Client: Which surface of the target does this minibinder cover?

Consultant: Mostly a face of β-strands, mixing aromatic, aliphatic and polar side chains, on a nucleoplasmin-like domain-containing protein from Stentor coeruleus.

Client: Here is the target sequence: MFWGQAIEQGTTVNLSAFSNKGDIVHLSHINLQDTSSEGKTTVFITSEGKKFPLASLSKTMSQADFDLYLQTQSNVVFSVQGKGKAYLLGYFPPNHK

And the 89-residue starting binder: SMSEEEFLERFGEEMFAELLRVLLAKAQAGASKSTIKSALKSILKRAGGEDPDEDLDDFIEVALEWLKENFDEDNEVVQALLSALKKLQ

Folding the sequences together gives this model.
Amino acid sequence: MFWGQAIEQGTTVNLSAFSNKGDIVHLSHINLQDTSSEGKTTVFITSEGKKFPLASLSKTMSQADFDLYLQTQSNVVFSVQGKGKAYLLGYFPPNHK
Amino acid sequence: SMSEEEFLERFGEEMFAELLRVLLAKAQAGASKSTIKSALKSILKRAGGEDPDEDLDDFIEVALEWLKENFDEDNEVVQALLSALKKLQ
Repeated sequence: MFWGQAIEQGTTVNLSAFSNKGDIVHLSHINLQDTSSEGKTTVFITSEGKKFPLASLSKTMSQADFDLYLQTQSNVVFSVQGKGKAYLLGYFPPNHK
Repeated sequence: SMSEEEFLERFGEEMFAELLRVLLAKAQAGASKSTIKSALKSILKRAGGEDPDEDLDDFIEVALEWLKENFDEDNEVVQALLSALKKLQ
């Protein structure tokens, strides 16, 4: 099932909000909404109280691919620093193959 | 025209999500309509589609209906997807 969330400075996305959609979400891609903004837009992931830069996006590097399986019951939070708006894209994997 | 249920049974939910992701990512990167269509047809052909042009048309129709049924219009990603799909029609 497709999963997509917009994020920008001053907002956060907590994966626990999607636990009714599945136990696991796959983060597949992050991209800027558009490439008209100047400067860097950095998406962070916070897990277990530790904040890491996940992607640093700009006019010339506006997208990044990911292969991350994240538990929705975990307190995993995405945030942004910078003027751009980013899209978090992925899916809820099926429980079987 | 293929129904949502028929499309998802034939191609699967993961392939449908990949099609939506690729559509949105390329549209937001400023890719041309023809580049986007070519990328989507390639995915559909890899998934076992036999008529890329018809399969793409089916995908567009199913995606428009599915997104409207499963998400509120307040979701900015969904609105960007709907806009991108309408441009491909």

Consultant: All structures and binding effects here come from computation, not measurement. Each step edits the reference, meaning the best design so far. Edited residues are the binder's, and the residues they touch are the target's.

Client: L24, in helix 2, rests against target Y87 and L89. What does L24R do?

Consultant: The predicted effect is strongly negative, and no reliable pose emerges. This hydrophobic patch probably cannot accommodate a long, charged side chain.

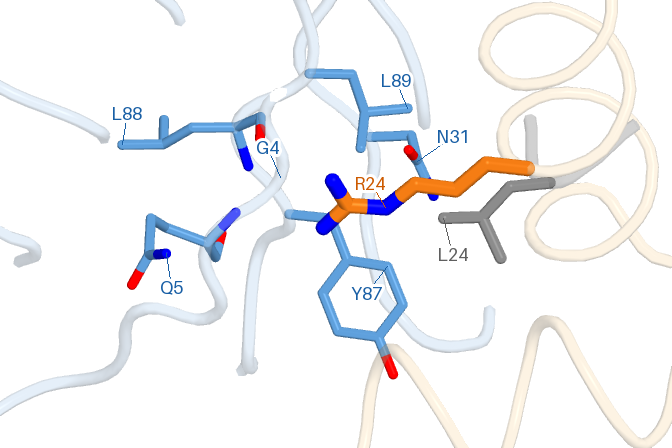
L24R overlaid on the earlier pose, with the old side chain gray, the new one orange and target residues, including Y87 and L89, blue. These views use one predicted model apiece and draw its polar contacts as dashes; some don't hold up in repeat predictions, and the text doesn't count them.

Client: What about E14R, E76A and L81E? E14 touches Y91 and P94, E76 meets A6 and salt-bridges K85, and L81 touches F2.

Consultant: That variant is predicted to bind far worse, with its placement uncertain. Losing the salt bridge or putting charge against F2 could each contribute.

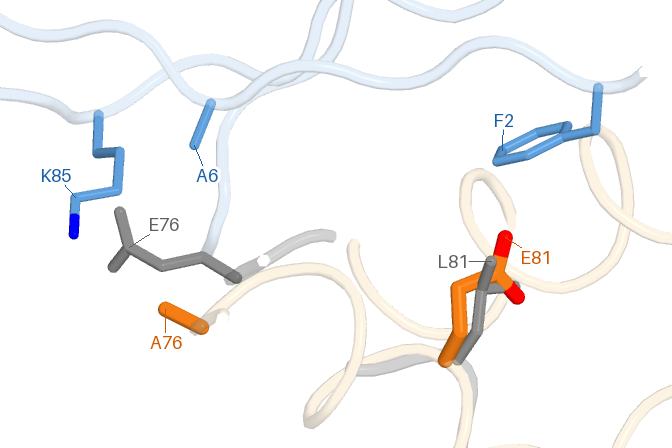
E76A and L81E on the earlier pose, with target F2, A6 and K85.

Client: And E14P with L20F, where L20 leans on F2?

Consultant: The pair is expected to hurt, and leaves no dependable pose. Proline may disturb helix 2, or phenylalanine may crowd F2.

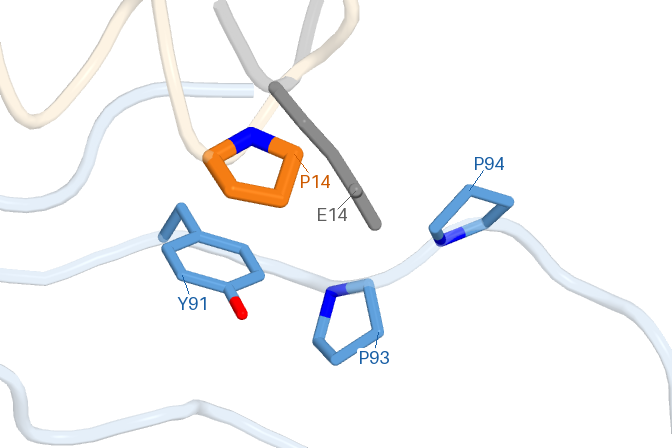
E14P beside target Y91, P93 and P94.

Client: Q28 contacts Q33 and Y87, while V77 nestles among F2, G4, Q5, A6 and Y87. How do Q28H and V77H fare?

Consultant: They give a much poorer predicted binder that cannot be placed reliably. Histidine may be too large and polar for valine's niche.

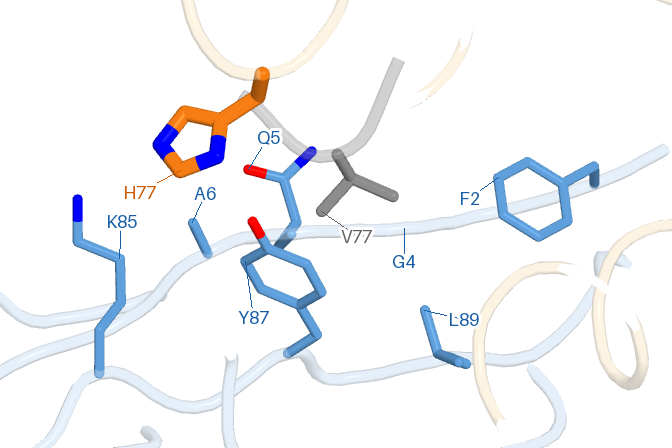
V77H on the earlier pose, amid target F2, G4, Q5, A6 and Y87.

Client: Take A17L, A25M and L81A. A17 touches F2 and Y91, A25 touches H29, and L81 touches F2.

Consultant: Predicted binding is far worse, with no clear pose. Extra bulk on helix 2 might hold the surfaces apart, while alanine at 81 might leave a gap.

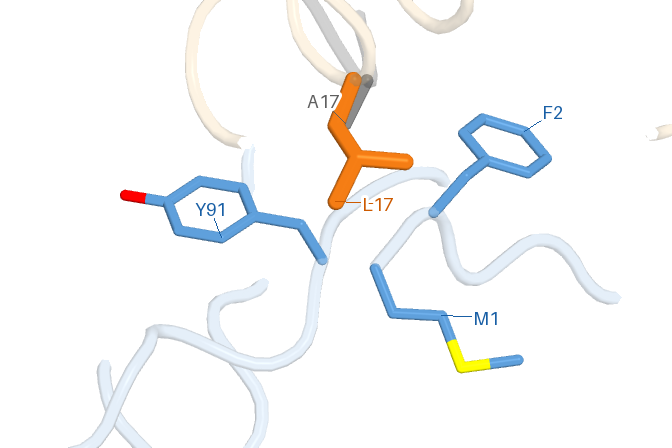
A17L on the earlier pose, near target M1, F2 and Y91.

Client: What of E76Q and V77I, at helix 5's salt bridge to K85 and the niche beside G4?

Consultant: Conservative as they look, they are expected to hurt greatly, and the pose is unresolved. The lost charge or the added methyl group could be responsible.

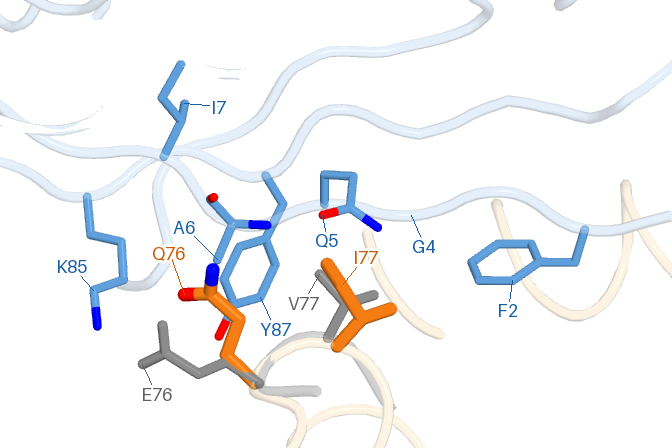
V77I and E76Q on the earlier pose, with target G4, A6, K85 and Y87.

Client: E18 has no lasting contact, and A29 only grazes Q63. What happens with E18R and A29R?

Consultant: The predicted effect is positive, making this the reference. Neither arginine holds a steady contact, so the cause is unclear. Elsewhere, binder E4 reaches M1, and binder E13 touches P94 and hydrogen-bonds to M1's backbone.

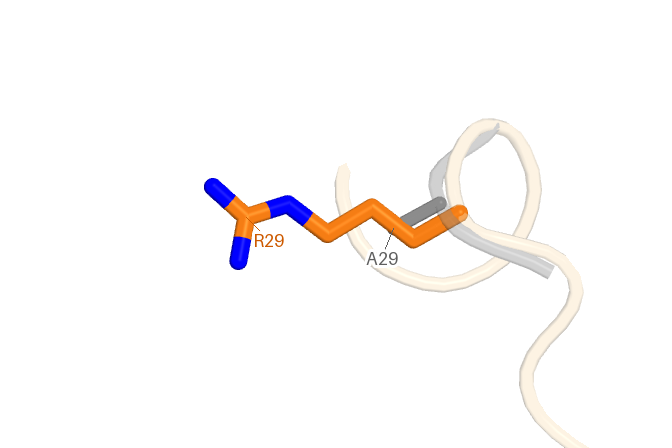
A29R with the old binder overlaid on the new pose, and no target residue near enough to draw.

Client: Then E13D with R21E? E13 has those contacts, and R21 lies on H29 and L89.

Consultant: This is a far poorer predicted binder. E21 keeps both neighbours and hydrogen-bonds to target S28, but D13 only brushes M1. Aspartate's shorter reach may be the problem, though neither edit is isolated.

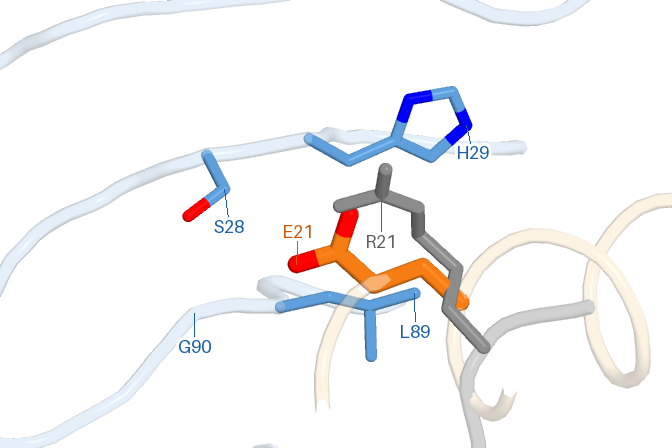
R21E among target S28, H29 and L89.

Client: How about E13R with N75H? N75, in a loop, hydrogen-bonds to G4's backbone, as E13 does to M1's.

Consultant: They are expected to hurt badly. R13 touches M1 and bonds to F92's backbone, while H75 merely skims G4 and Q5. Losing the original backbone bonds may outweigh the new one.

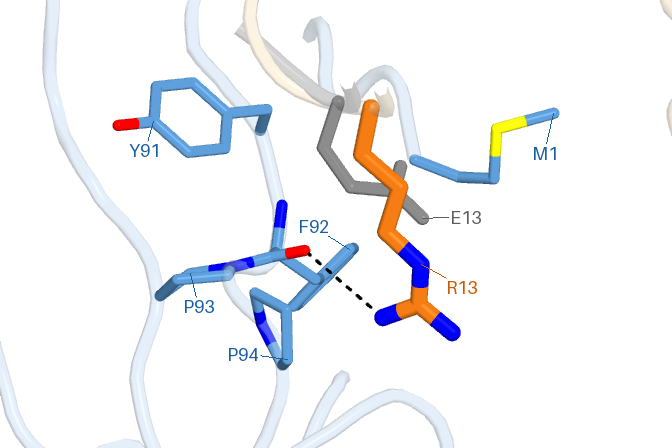
E13R near target M1, Y91 and F92.

Client: L81 sits against F2. What does L81I do alone?

Consultant: It is predicted to bind better and is carried forward. I81 still meets F2, and binder V77 regains A6. The branched shape may seat helix 5 more snugly.

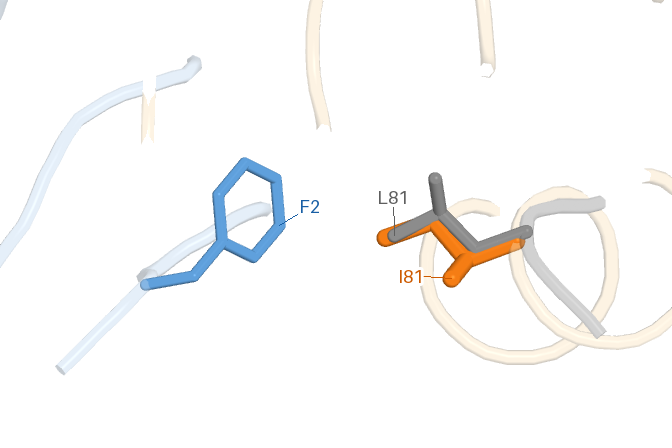
L81I beside target F2.

Client: Suppose R21E comes with W66Y. R21 covers H29 and L89, and W66, in helix 4, covers M1 and F2.

Consultant: The pair is expected to help, and both join the reference. E21 adds a hydrogen bond to target S28, and Y66 bonds to F2's backbone. Binder R18 now salt-bridges D65, and binder F71 reaches F2. Since R21E also appears in a losing pair, its partner edit seems decisive.

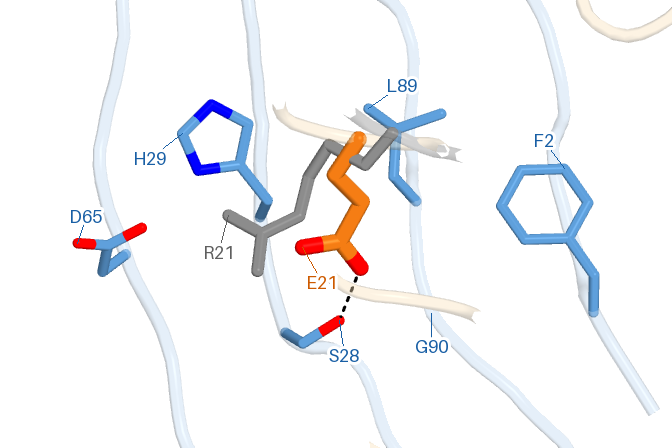
R21E with target S28, H29, D65 and L89.

Client: Consider L24M, N75L and V78F. L24 touches Y87 and L89, N75 bonds to G4, and V78 hardly reaches F2.

Consultant: The predicted effect is sharply negative. M24 keeps its neighbours, but L75 and F78 make no stable contact, and binder R18 and F71 lose D65 and F2, respectively. Leucine's side chain cannot hydrogen-bond, which plausibly contributes.

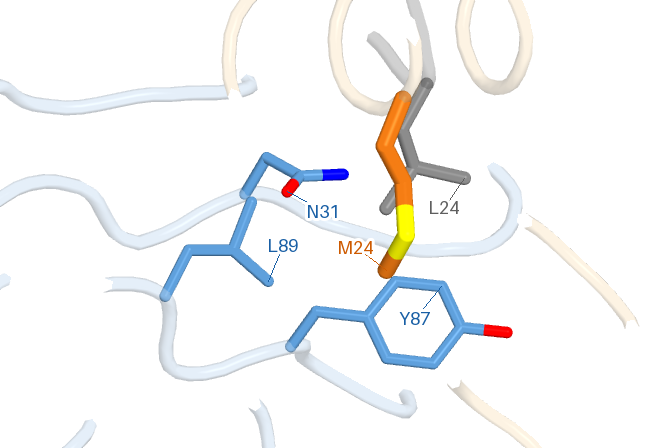
L24M near target N31, Y87 and L89.

Client: And L20P, E21M and F71L? L20 touches F2, E21 meets S28, H29 and L89, and the loop residue F71 covers M1 and F2.

Consultant: That design is predicted to bind much worse. P20 still touches F2, but M21 lacks the S28 hydrogen bond and L71 loses its contacts. Proline may also strain helix 2.

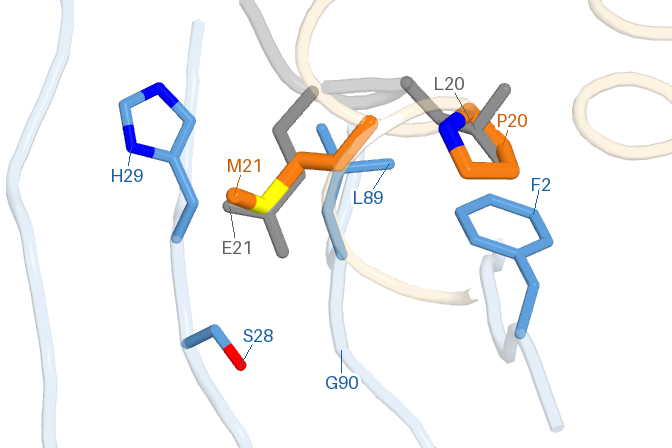
E21M and L20P with target F2, S28, H29 and L89.

Client: What about A27S, Q28L and R29S? A27 has no regular partner, Q28 touches Q33 and Y87, and R29 grazes T35 and S62.

Consultant: They make a better predicted binder, the new reference. L28 keeps Q33 and Y87, S29 hydrogen-bonds to Q63, and S27 stays unengaged, although R18's salt bridge lapses. Leucine may suit Y87's ring, but the credit cannot be divided.

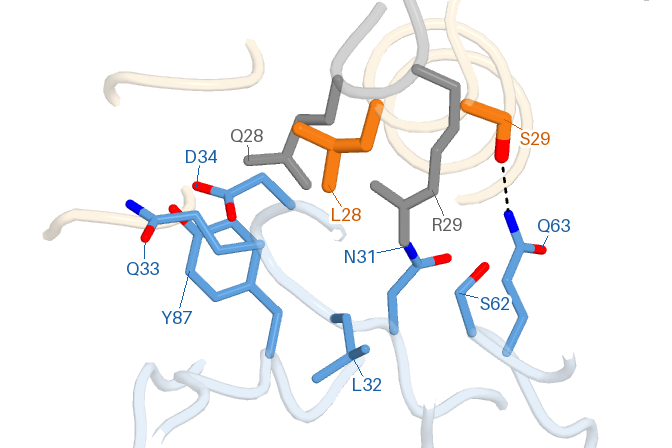
Q28L and R29S near target Q33, S62, Q63 and Y87.

Client: F71 covers M1 and F2, and I81 touches F2. How do F71I and I81V compare?

Consultant: They are expected to hurt. V81 retains F2, but I71 has no lasting contact. Smaller side chains probably cover this patch less well.

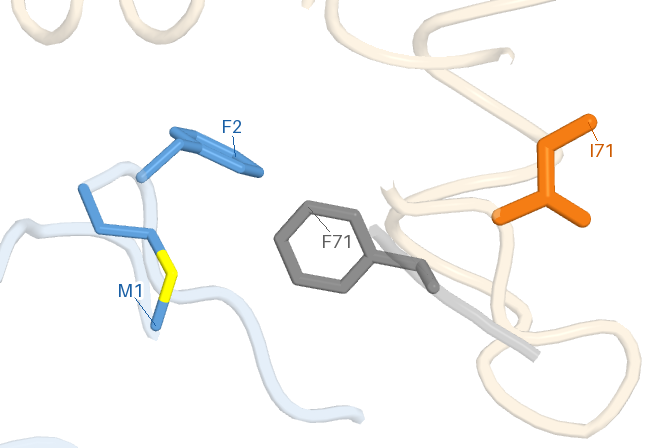
F71I beside target M1 and F2.

Client: And S29R with F71M, given S29's bond to Q63 and F71's hold on M1 and F2?

Consultant: The predicted effect is negative. R29 touches Q63 without the bond, and M71 scarcely reaches M1 and F2. This again suggests an aromatic ring suits position 71.

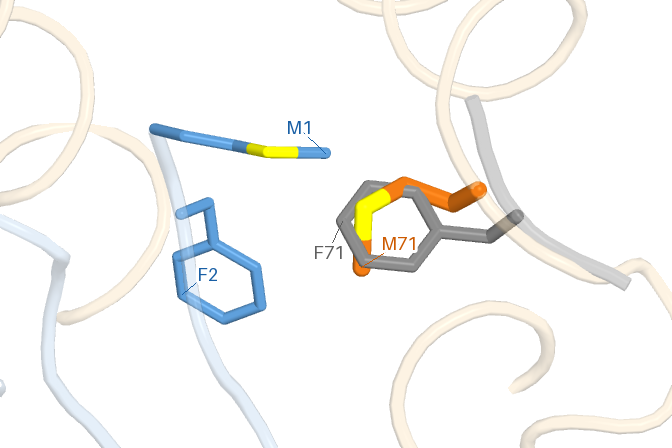
F71M beside target M1 and F2.

Client: E13 hydrogen-bonds to M1's backbone. What does E13M bring?

Consultant: It is expected to help, and enters the reference. M13 lies against M1 and Y91, so nonpolar packing may be worth more than the bond. Binder R18 regains D65 and E21 regains its S28 bond, while S29 loses its bond to Q63.

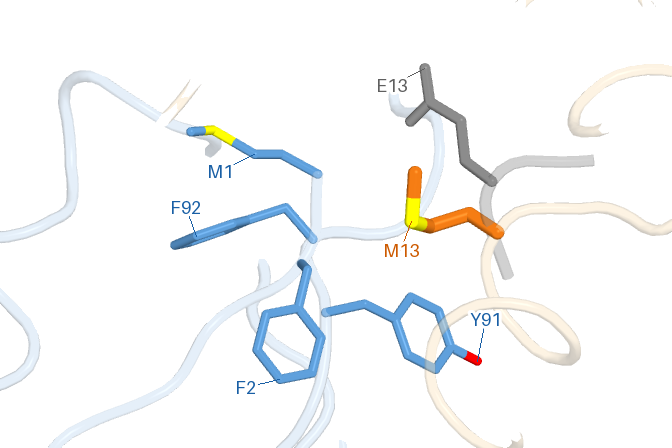
E13M among target M1, F2, Y91 and F92.

Client: What of A17G and E76S? A17 touches F2 and Y91, while E76 salt-bridges K85 and hydrogen-bonds to Y87.

Consultant: The result is a far poorer predicted binder, without a trustworthy pose. Glycine may loosen the helix, and serine lacks glutamate's reach and charge.

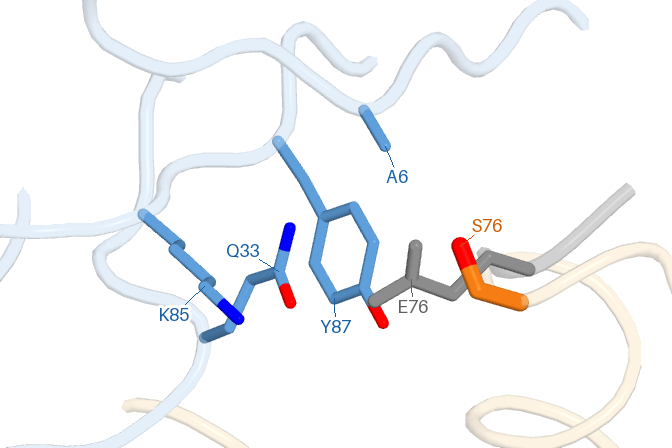
E76S near target A6, Q33, K85 and Y87.

Client: R18 pairs with target D65. What follows from R18E?

Consultant: It is predicted to bind worse. E18 has no steady partner, and binder A17 loses F2. Reversing the charge likely turns attraction to D65 into repulsion.

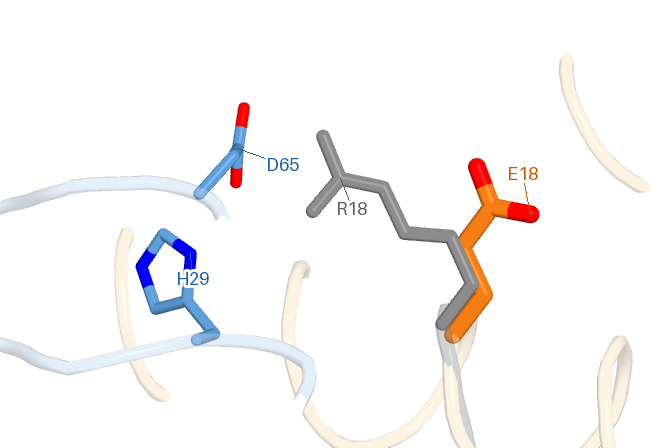
R18E with target H29 and D65.

Client: Which design is best overall?

Consultant: The reference carrying E13M, E18R, R21E, A27S, Q28L, A29S, W66Y and L81I. It is predicted to bind far better than the start, with a confidently modelled interface.

Its sequence is: SMSEEEFLERFGMEMFARLLEVLLAKSLSGASKSTIKSALKSILKRAGGEDPDEDLDDFIEVALEYLKENFDEDNEVVQAILSALKKLQ

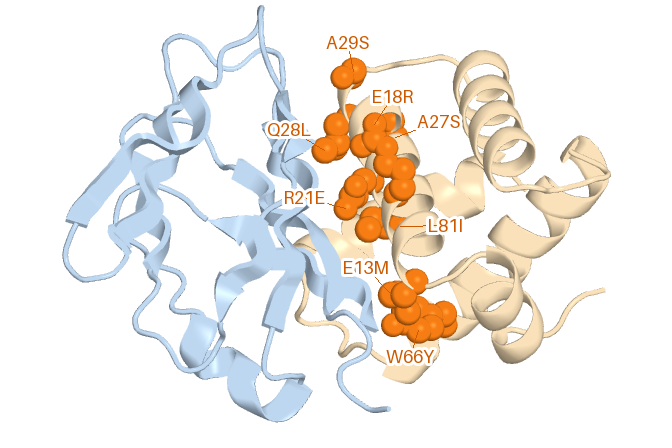
The final complex, with the target pale blue, the binder pale orange and side chains that differ from the start as orange spheres.

Client: So what does this target want from a binder?

Consultant: The predictions favor close-fitting nonpolar cover. Binder M13, a small A17, L20, an aromatic F71 and I81 cover the target patch of M1, F2 and Y91. Binder L24, L28 and a compact V77 gather around target Y87, with L24 also reaching L89.

Around these, they favor matched polar groups: a positive R18 for target D65, a negative E76 for target K85, E21 bonding to target S28, and Y66 and N75 bonding to the target backbone at F2 and G4.

They disfavor arginine at binder position 24 and glutamate at 18. Less certainly, because those edits come in groups, they argue against proline or glycine in helix 2, extra bulk at 17 or 77, charged or smaller residues at 81, and giving up F71's ring, N75's hydrogen bond or E76's charge.